A tyrosine stands at the start of one of the target's helices, between a loop phenylalanine and a proline, offering an aromatic ring and a hydroxyl group in otherwise oily surroundings. The target is 1,4-dihydroxy-2-naphthoyl-CoA hydrolase from Burkholderiales, possibly a single domain of it, and the binder is a helical miniprotein of 76 residues. All structures and outcomes here come from computation, and no affinity has been measured.

Target sequence: MEESSFFEVEKLIRFQHCDPAGIVFYPQYFVLFHELIEDWFGKGLGVDYGSFISSQRLGIPTVHLECNFAAPSKIGDVLTFRLAVRKLGSTSIALSLSACDKDQVRVHVNQTVVLLSLESRQPQPISADLRSRMSSFLVAEQTA

Starting binder: SREAVIEEAVRRLTEEARAAREEGKLDFMGILEAVRRLYDGLGKDERAAFNILDEIFSEYGHNKSFVRLLLKLVKQ

This is the structural model for those sequences.
């Protein structure tokens, strides 16, 4: 297990992720990253994503996303999908997401989501409990 | 008009798909906005929106899961 600042899942690149040449078709990374976020909620935060939406009536719409496709991946690759929290605001969560082969970054995403009530359509403050859970994944800044 | 909104959204999405494939440029927020305008212009007809988006992204192989994700995100 690596440092506790990351949430990580290994994923096998399969035929369904690839173009006919066996190279990952770029939109599939966004499907895989969305799965990573859902897994982070369940396994990392202990928050059932279905109940979050259906019972608590909350969402995390994306308000900003930057993506860098640094190198291709191919069928049969086993990639480490990694999530870290870059910043926790009052209602916003800034994330760093990556797909890596060992130390080689294949794709990196900086994504900001906002906690939103699905009923009022208003941003909601991140509760103390949820903030505490998310803080376990906050990337520590190395400063003197 | 609604028809003009739909046509503009389709043009935008077609260019975004091309740019991402050929230039490695992805404007994900722009794609989401165009999908939202398409969906709203179609009277929130999800099946119609899916068919159009599937056509736009069809040349990229296994695109249906991506199209489903885009529509899921727009509906939030």
């Amino acid at each position: 297990m690596e440092e506790s600042s990351f949430f990580e899942v290994e994923k096998l690149i399969r035929f369904q992720h690839c173009d006919p040449a066996g190279i990952v078709f770029y939109p599939q990374y966004f499907v895989l990253f969305h799965e990573l976020i859902e897994d982070w909620f369940g396994k990392g935060l202990g928050v059932d994503y279905g109940s979050f939406i259906s019972s608590q009536r909350l969402g995390i719409p994306t308000v900003h996303l930057e993506c860098n496709f640094a190198a291709p991946s191919k069928i049969g690759d086993v990639l480490t999908f990694r999530l870290a929290v870059r910043k926790l605001g009052s209602t916003s969560i800034a994330l760093s997401l990556s797909a890596c082969d060992k130390d080689q970054v294949r794709v990196h995403v900086n994504q900001t989501v906002v906690l939103l009530s699905l009923e009022s359509r208003q941003p909601q403050p991140i509760s103390a409990d949820l903030r505490s859970r998310m803080s376990s994944f906050l990337v520590a800044e190395q400063t003197a | 008009s609604r028809e003009a909104v739909i046509e503009e959204a389709v043009r935008r999405l077609t260019e975004e798909a091309r740019a991402a494939r050929e230039e490695g440029k992805l404007d994900f927020m722009g794609i989401l906005e165009a999908v939202r305008r398409l969906y709203d212009g179609l009277g929130k007809d999800e099946r119609a929106a899916f068919n159009i988006l599937d056509e736009i992204f069809s040349e990229y192989g296994h695109n249906k899961s991506f199209v489903r994700l885009l529509l899921k995100l727009v509906k939030q």

The starting binder cannot be placed reliably on the target. Each new design is built from the best one so far, called the working design, and compared with it.

The first design carries Glu55Ser and is predicted to perform better against the target than the starting binder. The complex now has a credible pose, yet Ser55, in the binder's third helix, makes no lasting contact with the target. Removing a negative charge may help indirectly, but the contacts offer no explanation. This becomes the working design.

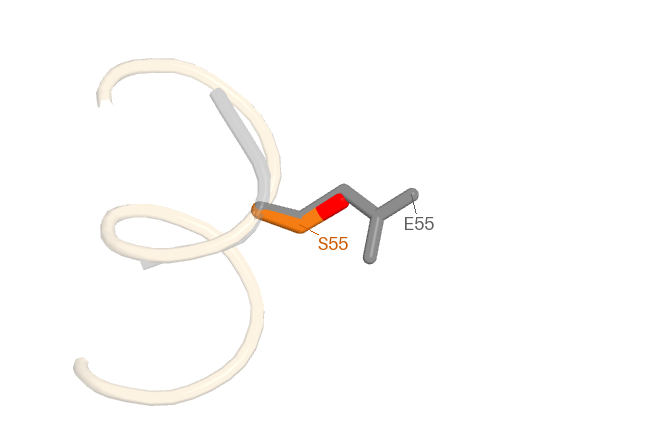
Glu55Ser, with no target residue near enough to draw; close-ups show the old side chain in gray, the new one in orange and target residues in blue. In every panel, a dashed line is a polar contact in that particular model; the discussion ignores those that don't recur across predictions.

With Lys25Tyr, Phe28Tyr and Tyr60Arg, the predicted strength of binding shrinks sharply. In the working design, the backbone of loop residue Lys25 hydrogen-bonds to the target's Tyr26, Phe28 in the second helix rests against target Phe30 and Leu65, and Tyr60 in the third grazes target Phe25. The variant has no dependable pose. A hydroxyl at position 28 may suit its oily neighbors poorly, though any of the three mutations could be responsible.

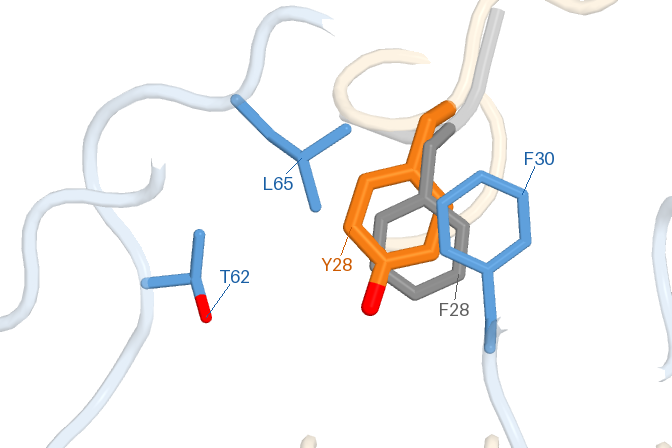
Phe28Tyr beside target Phe30, Thr62 and Leu65.

Leu26Phe is expected to make the binder inferior to the working design. Leu26 lies in the loop after the first helix, against the target's Tyr26 and Phe30. A ring looks like a reasonable partner for those aromatics, but in this sequence it leaves the pose uncertain.

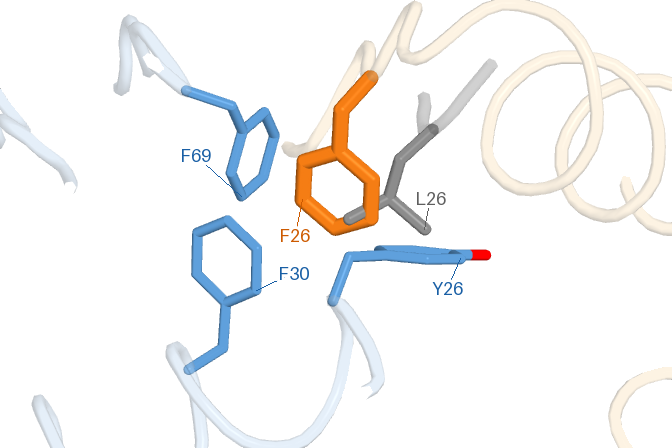
Leu26Phe with target Tyr26, Phe30 and Phe69.

Benchmarked against the working design, Val5Glu ranks far lower for predicted binding. Val5, early in the first helix, has no steady contact to lose, yet the pose becomes unreliable. The interface does not account for this; a charge here might disturb the binder's own packing.

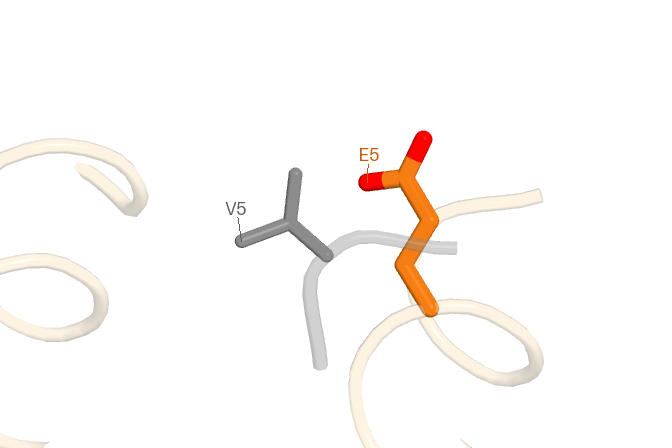
Val5Glu, with no target residue within drawing range.

Modelled engagement of the target wanes greatly with Arg21Phe, Leu26Tyr and His62Tyr. Arg21 in the first helix leans on target Phe25, Leu26 on target Tyr26 and Phe30, and loop residue His62 on target Phe25 and Pro27. All three become large aromatics, and no clear pose survives. Adding rings around an aromatic patch is apparently not enough, although the individual effects cannot be separated.

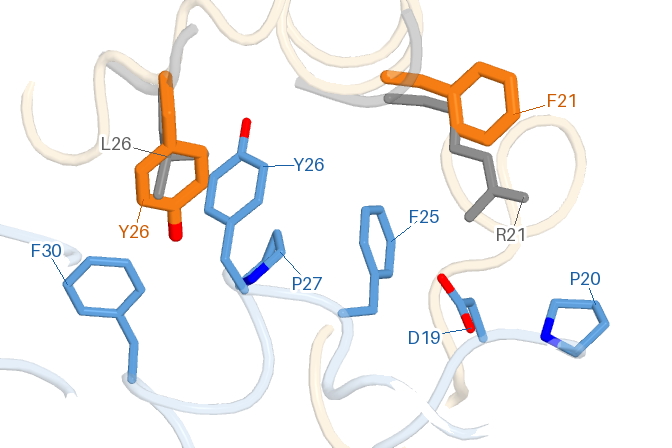
Leu26Tyr and Arg21Phe near target Phe25, Tyr26, Pro27 and Phe30.

The design combining Ala20Arg, Phe66Leu and Leu73His is predicted to perform far worse than the working design, and its placement is doubtful. The backbone of Ala20, in the first helix, hydrogen-bonds to target Tyr26. In the fourth helix, Phe66 covers target Pro27 and Val31, while Leu73 just brushes target His34. Crowding at position 20 and reduced nonpolar surface on the fourth helix are both plausible costs.

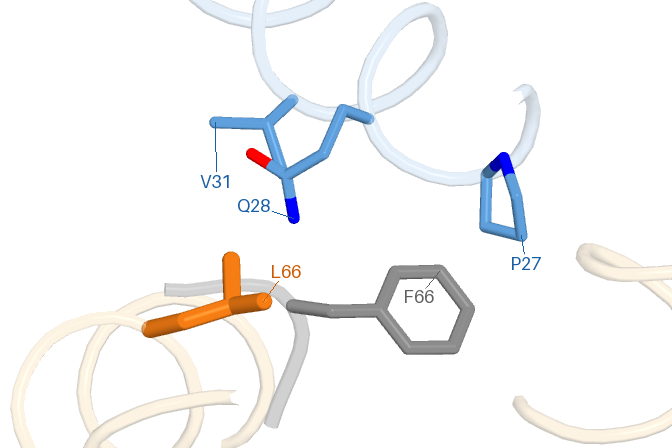
Phe66Leu beside target Pro27, Gln28 and Val31.

For Asn63Ser, Ser65Ile and Lys75Glu together, computed binding strength drops steeply. Loop residue Asn63 hydrogen-bonds to the target's Gln16 backbone and to its Gln28. Ser65, in the fourth helix, also bonds to Gln28 and touches Val31, while Lys75 has no regular partner. Shortening one polar side chain and removing the other's hydroxyl could undo this network, and the variant cannot be positioned with confidence.

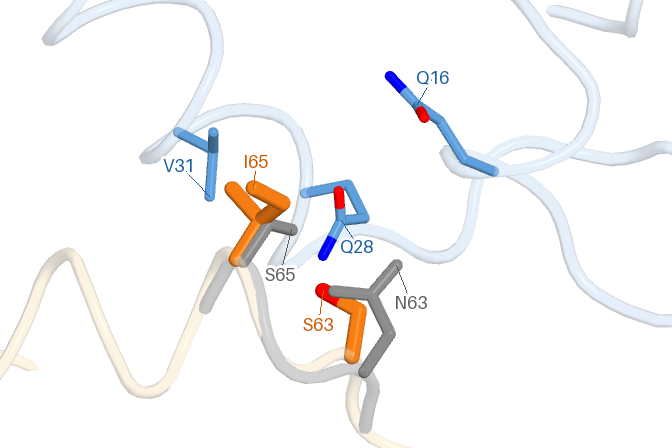
Ser65Ile and Asn63Ser with target Gln16, Gln28 and Val31.

In predicted binding, Leu26Gly leaves the binder far inferior to the working design. Glycine removes the side chain that meets target Tyr26 and Phe30, and it probably loosens the loop too. The loss of a defined pose suggests that this position needs nonpolar bulk.

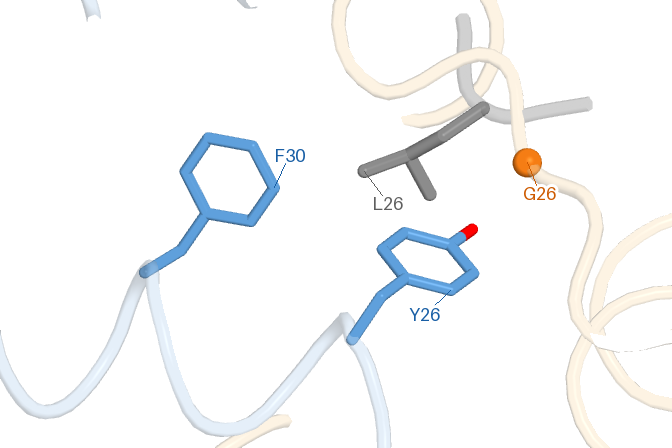
Leu26Gly facing target Tyr26 and Phe30.

Ala20Gln ranks far below the working design for computed binding, with no trustworthy pose. Ala20 bonds to target Tyr26 through its backbone, which glutamine could do in principle. The longer side chain may obstruct that close approach, a reading that also fits the earlier design containing Arg20.

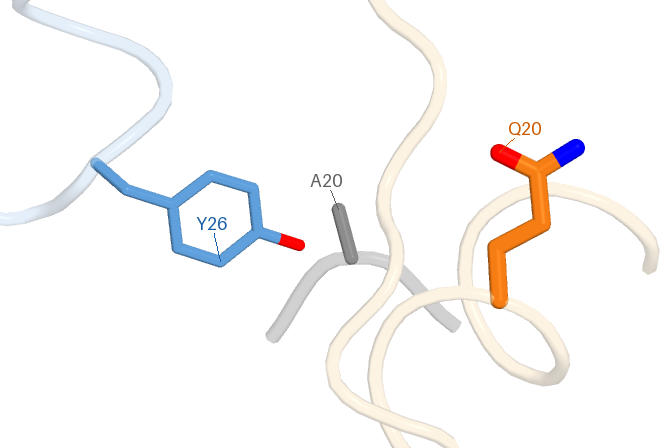
Ala20Gln next to target Tyr26.

With Glu16Met, predicted engagement of the target wanes. Glu16 sits in the first helix without a persistent target contact, yet replacing it with an uncharged, oily side chain makes the pose uncertain. Nothing at the interface shows why.

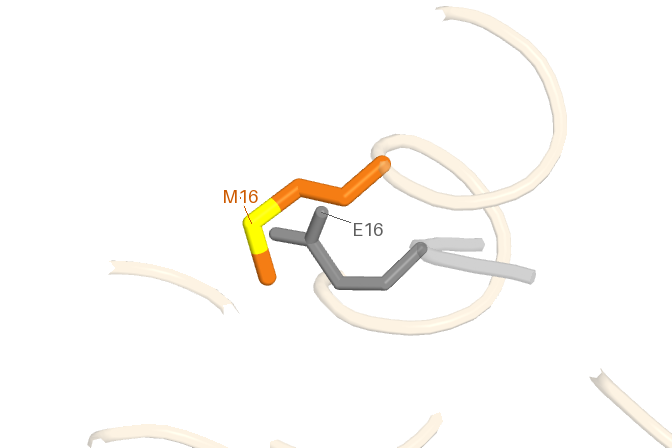
Glu16Met, with no target residue close enough to show.

Against the target, the design with Gly24Val, Lys75Gln and Gln76Lys is expected to perform far worse than the working design. Loop residue Gly24 skims target Tyr26, and Lys75 makes no stable contact. The terminal Gln76 hydrogen-bonds to target Tyr49 and the Ile60 backbone, and through its own backbone to target Arg121. Lysine cannot reproduce an amide's pairing of donor and acceptor, and valine may strain the loop; either could explain why the pose is lost.

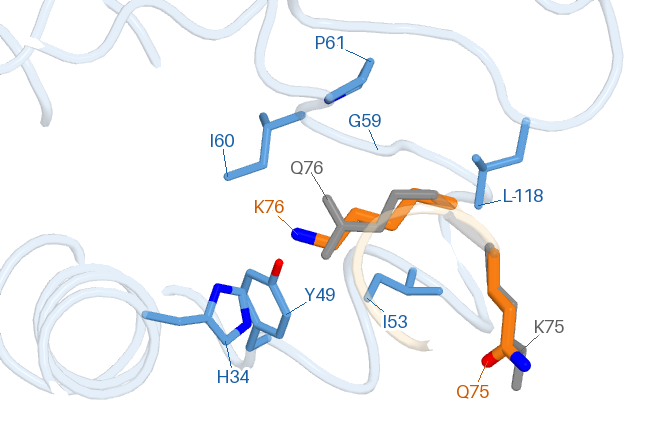
Gln76Lys and Lys75Gln near target His34, Tyr49 and Ile60.

For Arg21Met, the modelled strength of binding shrinks greatly, and the binder no longer settles on the target. Methionine could seemingly lie against target Phe25 as Arg21 does. The result hints that arginine's flat, positively charged tip matters, perhaps because it suits an aromatic ring with the target's Asp19 nearby.

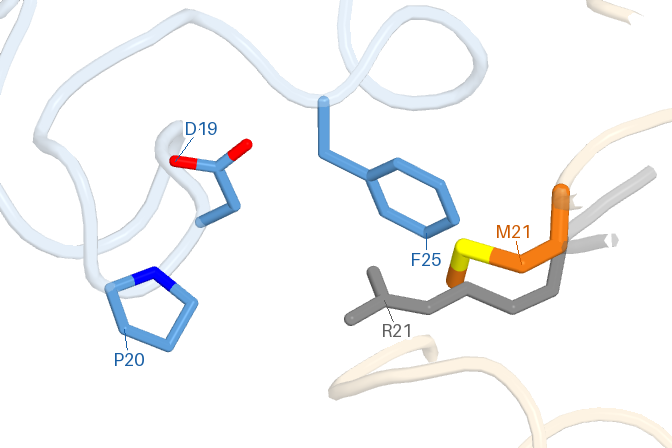
Arg21Met beside target Asp19, Pro20 and Phe25.

Lys25Ile, Phe66Leu and Gln76Met together are predicted to make the binder much inferior to the working design, with its position unresolved. Isoleucine could distort the loop backbone that bonds to target Tyr26, leucine offers target Pro27 and Val31 less surface, and methionine lacks the amide suited to target Tyr49 and Ile60. Positions 25, 66 and 76 have each now featured in two large losses, but never alone.

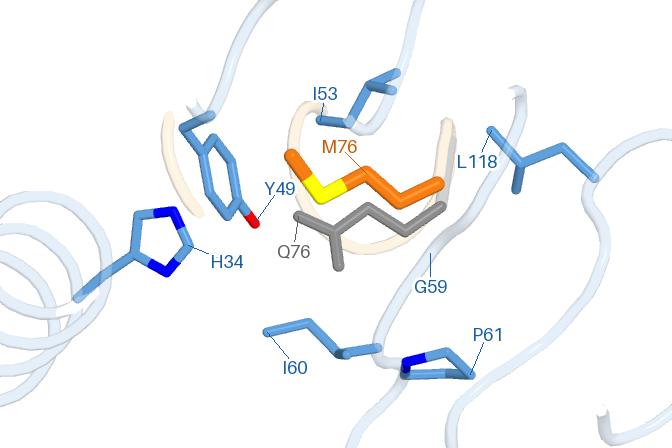
Gln76Met with target Tyr49, Ile60, Pro61 and Leu118.

Measured against the working design's prediction, the combination of Arg21Asn, Phe28Met and Asn63Asp ranks far lower for binding and yields no convincing pose. Asparagine shortens the reach toward target Phe25, and methionine removes the ring against target Phe30 and Leu65. Aspartate cannot donate a side-chain hydrogen bond as Asn63 can near target Gln16 and Gln28. The blame cannot be divided among them.

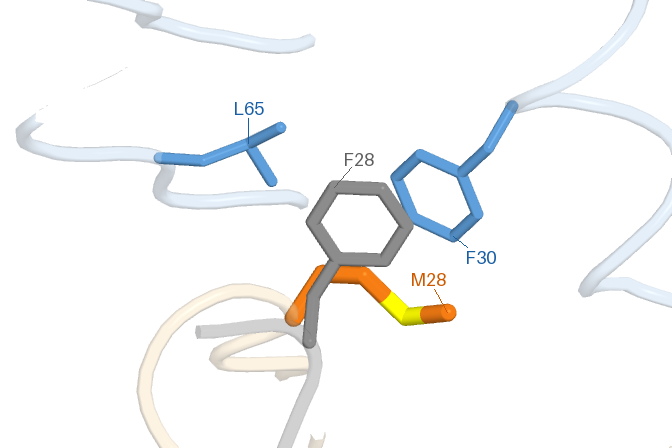
Phe28Met beside target Phe30 and Leu65.

With Leu26Phe, Glu59Lys and His62Phe, predicted engagement of the target intensifies greatly. Phe26 keeps leucine's contacts with target Tyr26 and Phe30 and also reaches Pro27. Phe62 occupies histidine's place against target Phe25 and Pro27 with a less polar ring. Position 59, in the third helix, reverses charge and still has no steady partner. The gain comes even though Lys25 loses its backbone bond to target Tyr26 and Ser65 lets go of target Gln28 and Val31.

Two phenylalanines around the target's proline make an appealing explanation. However, Leu26Phe alone lowers predicted binding, so the benefit depends on at least one companion mutation, and none can be credited separately. All three pass into the working design.

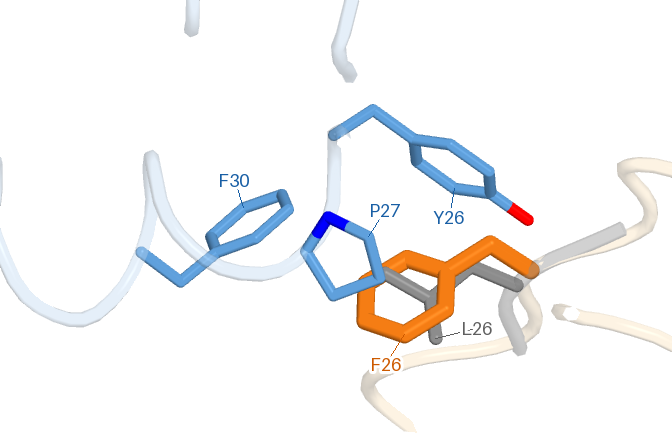
Leu26Phe against target Tyr26, Pro27 and Phe30.

Asn63Ser, this time by itself, is predicted to perform far worse than the new working design. Serine still hydrogen-bonds to target Gln28 but loses the Gln16 backbone, probably because it is too short to span both. The binder's Ser65 regains its contact with target Val31, which does not make up the difference.

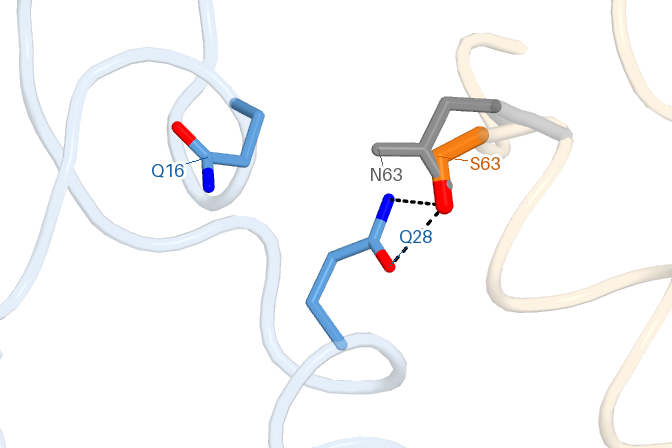
Asn63Ser with target Gln16 and Gln28.

For Asn63Tyr, computed binding strength shrinks. The binder takes a different pose, in which the bonds from position 63 to target Gln16 and Gln28 are gone. Tyr63 instead lies against target Glu2, Ser4 and Leu138 through Glu141, with a backbone-to-backbone hydrogen bond to Val139. The ring may not fit the original polar niche, and its broader contact with the target's chain ends does not compensate.

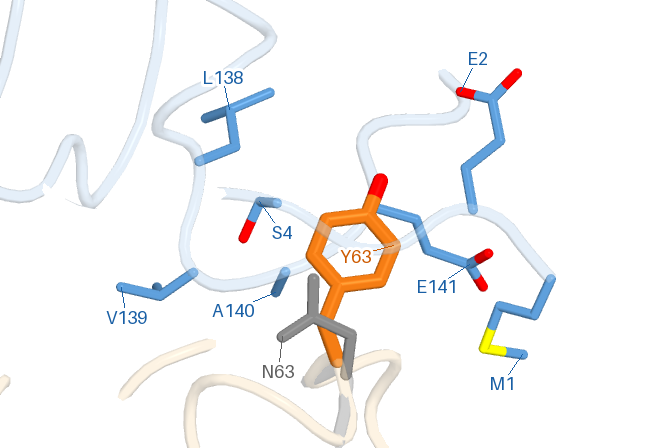
Asn63Tyr near target Glu2, Ser4 and Leu138 through Glu141.

Leu69Phe is expected to leave the binder inferior to the working design. From the fourth helix, phenylalanine meets the same target residues as leucine: Phe30, Val31 and His34. Farther along, however, Lys72 loses contact with target His34, and Gln76 loses its bond to the target's Ile60 backbone. The extra bulk may push the end of the helix away.

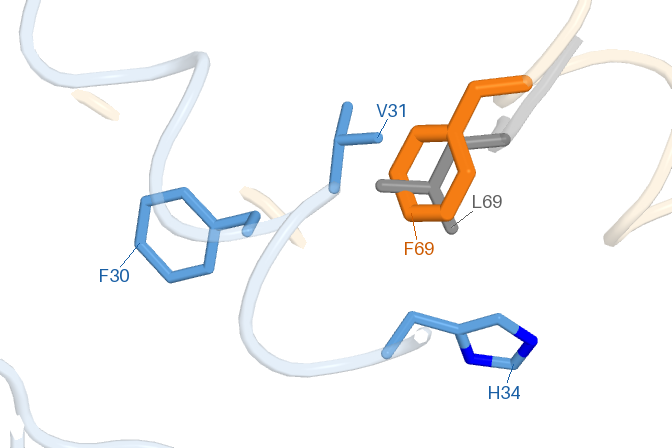
Leu69Phe against target Phe30, Val31 and His34.

The best design overall carries Leu26Phe, Glu55Ser, Glu59Lys and His62Phe. It is predicted to bind far better than the starting binder, with a confidently modelled interface.

Final binder: SREAVIEEAVRRLTEEARAAREEGKFDFMGILEAVRRLYDGLGKDERAAFNILDSIFSKYGFNKSFVRLLLKLVKQ

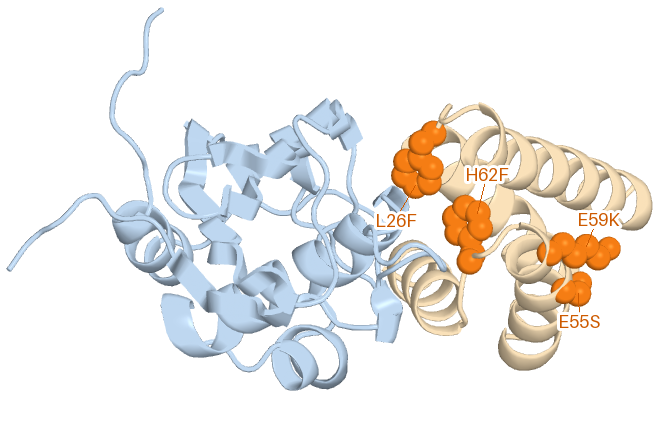
The final complex, with the target in pale blue, the binder in pale orange and side chains that differ from the start as orange spheres.

The predictions favor a binder that covers the target's Phe25, Tyr26, Pro27, Phe30 and Val31 with closely fitted nonpolar side chains. Phenylalanines at binder positions 26, 28, 62 and 66 provide much of that cover, with Phe26 favored only alongside Phe62 and Lys59. Position 69 prefers leucine to phenylalanine. Met29, never varied, extends the surface onto target Thr62, Val63 and Leu65.

Around that core, the predictions favor a small Ala20 whose backbone meets target Tyr26, Arg21 against target Phe25, and Asn63 bridging the target's Gln16 backbone and Gln28. Lys72 forms a salt bridge with target Glu38, and the Gln76 amide suits target Tyr49 and Ile60, though neither is tested alone.

The changes they disfavor are longer side chains at 20, loss of arginine at 21, glycine at 26, replacement of Asn63 and extra bulk at 69. Positions away from the interface also deserve care: the predictions prefer Val5, Glu16 and Ser55 to the alternatives tried, although none holds a steady contact with the target.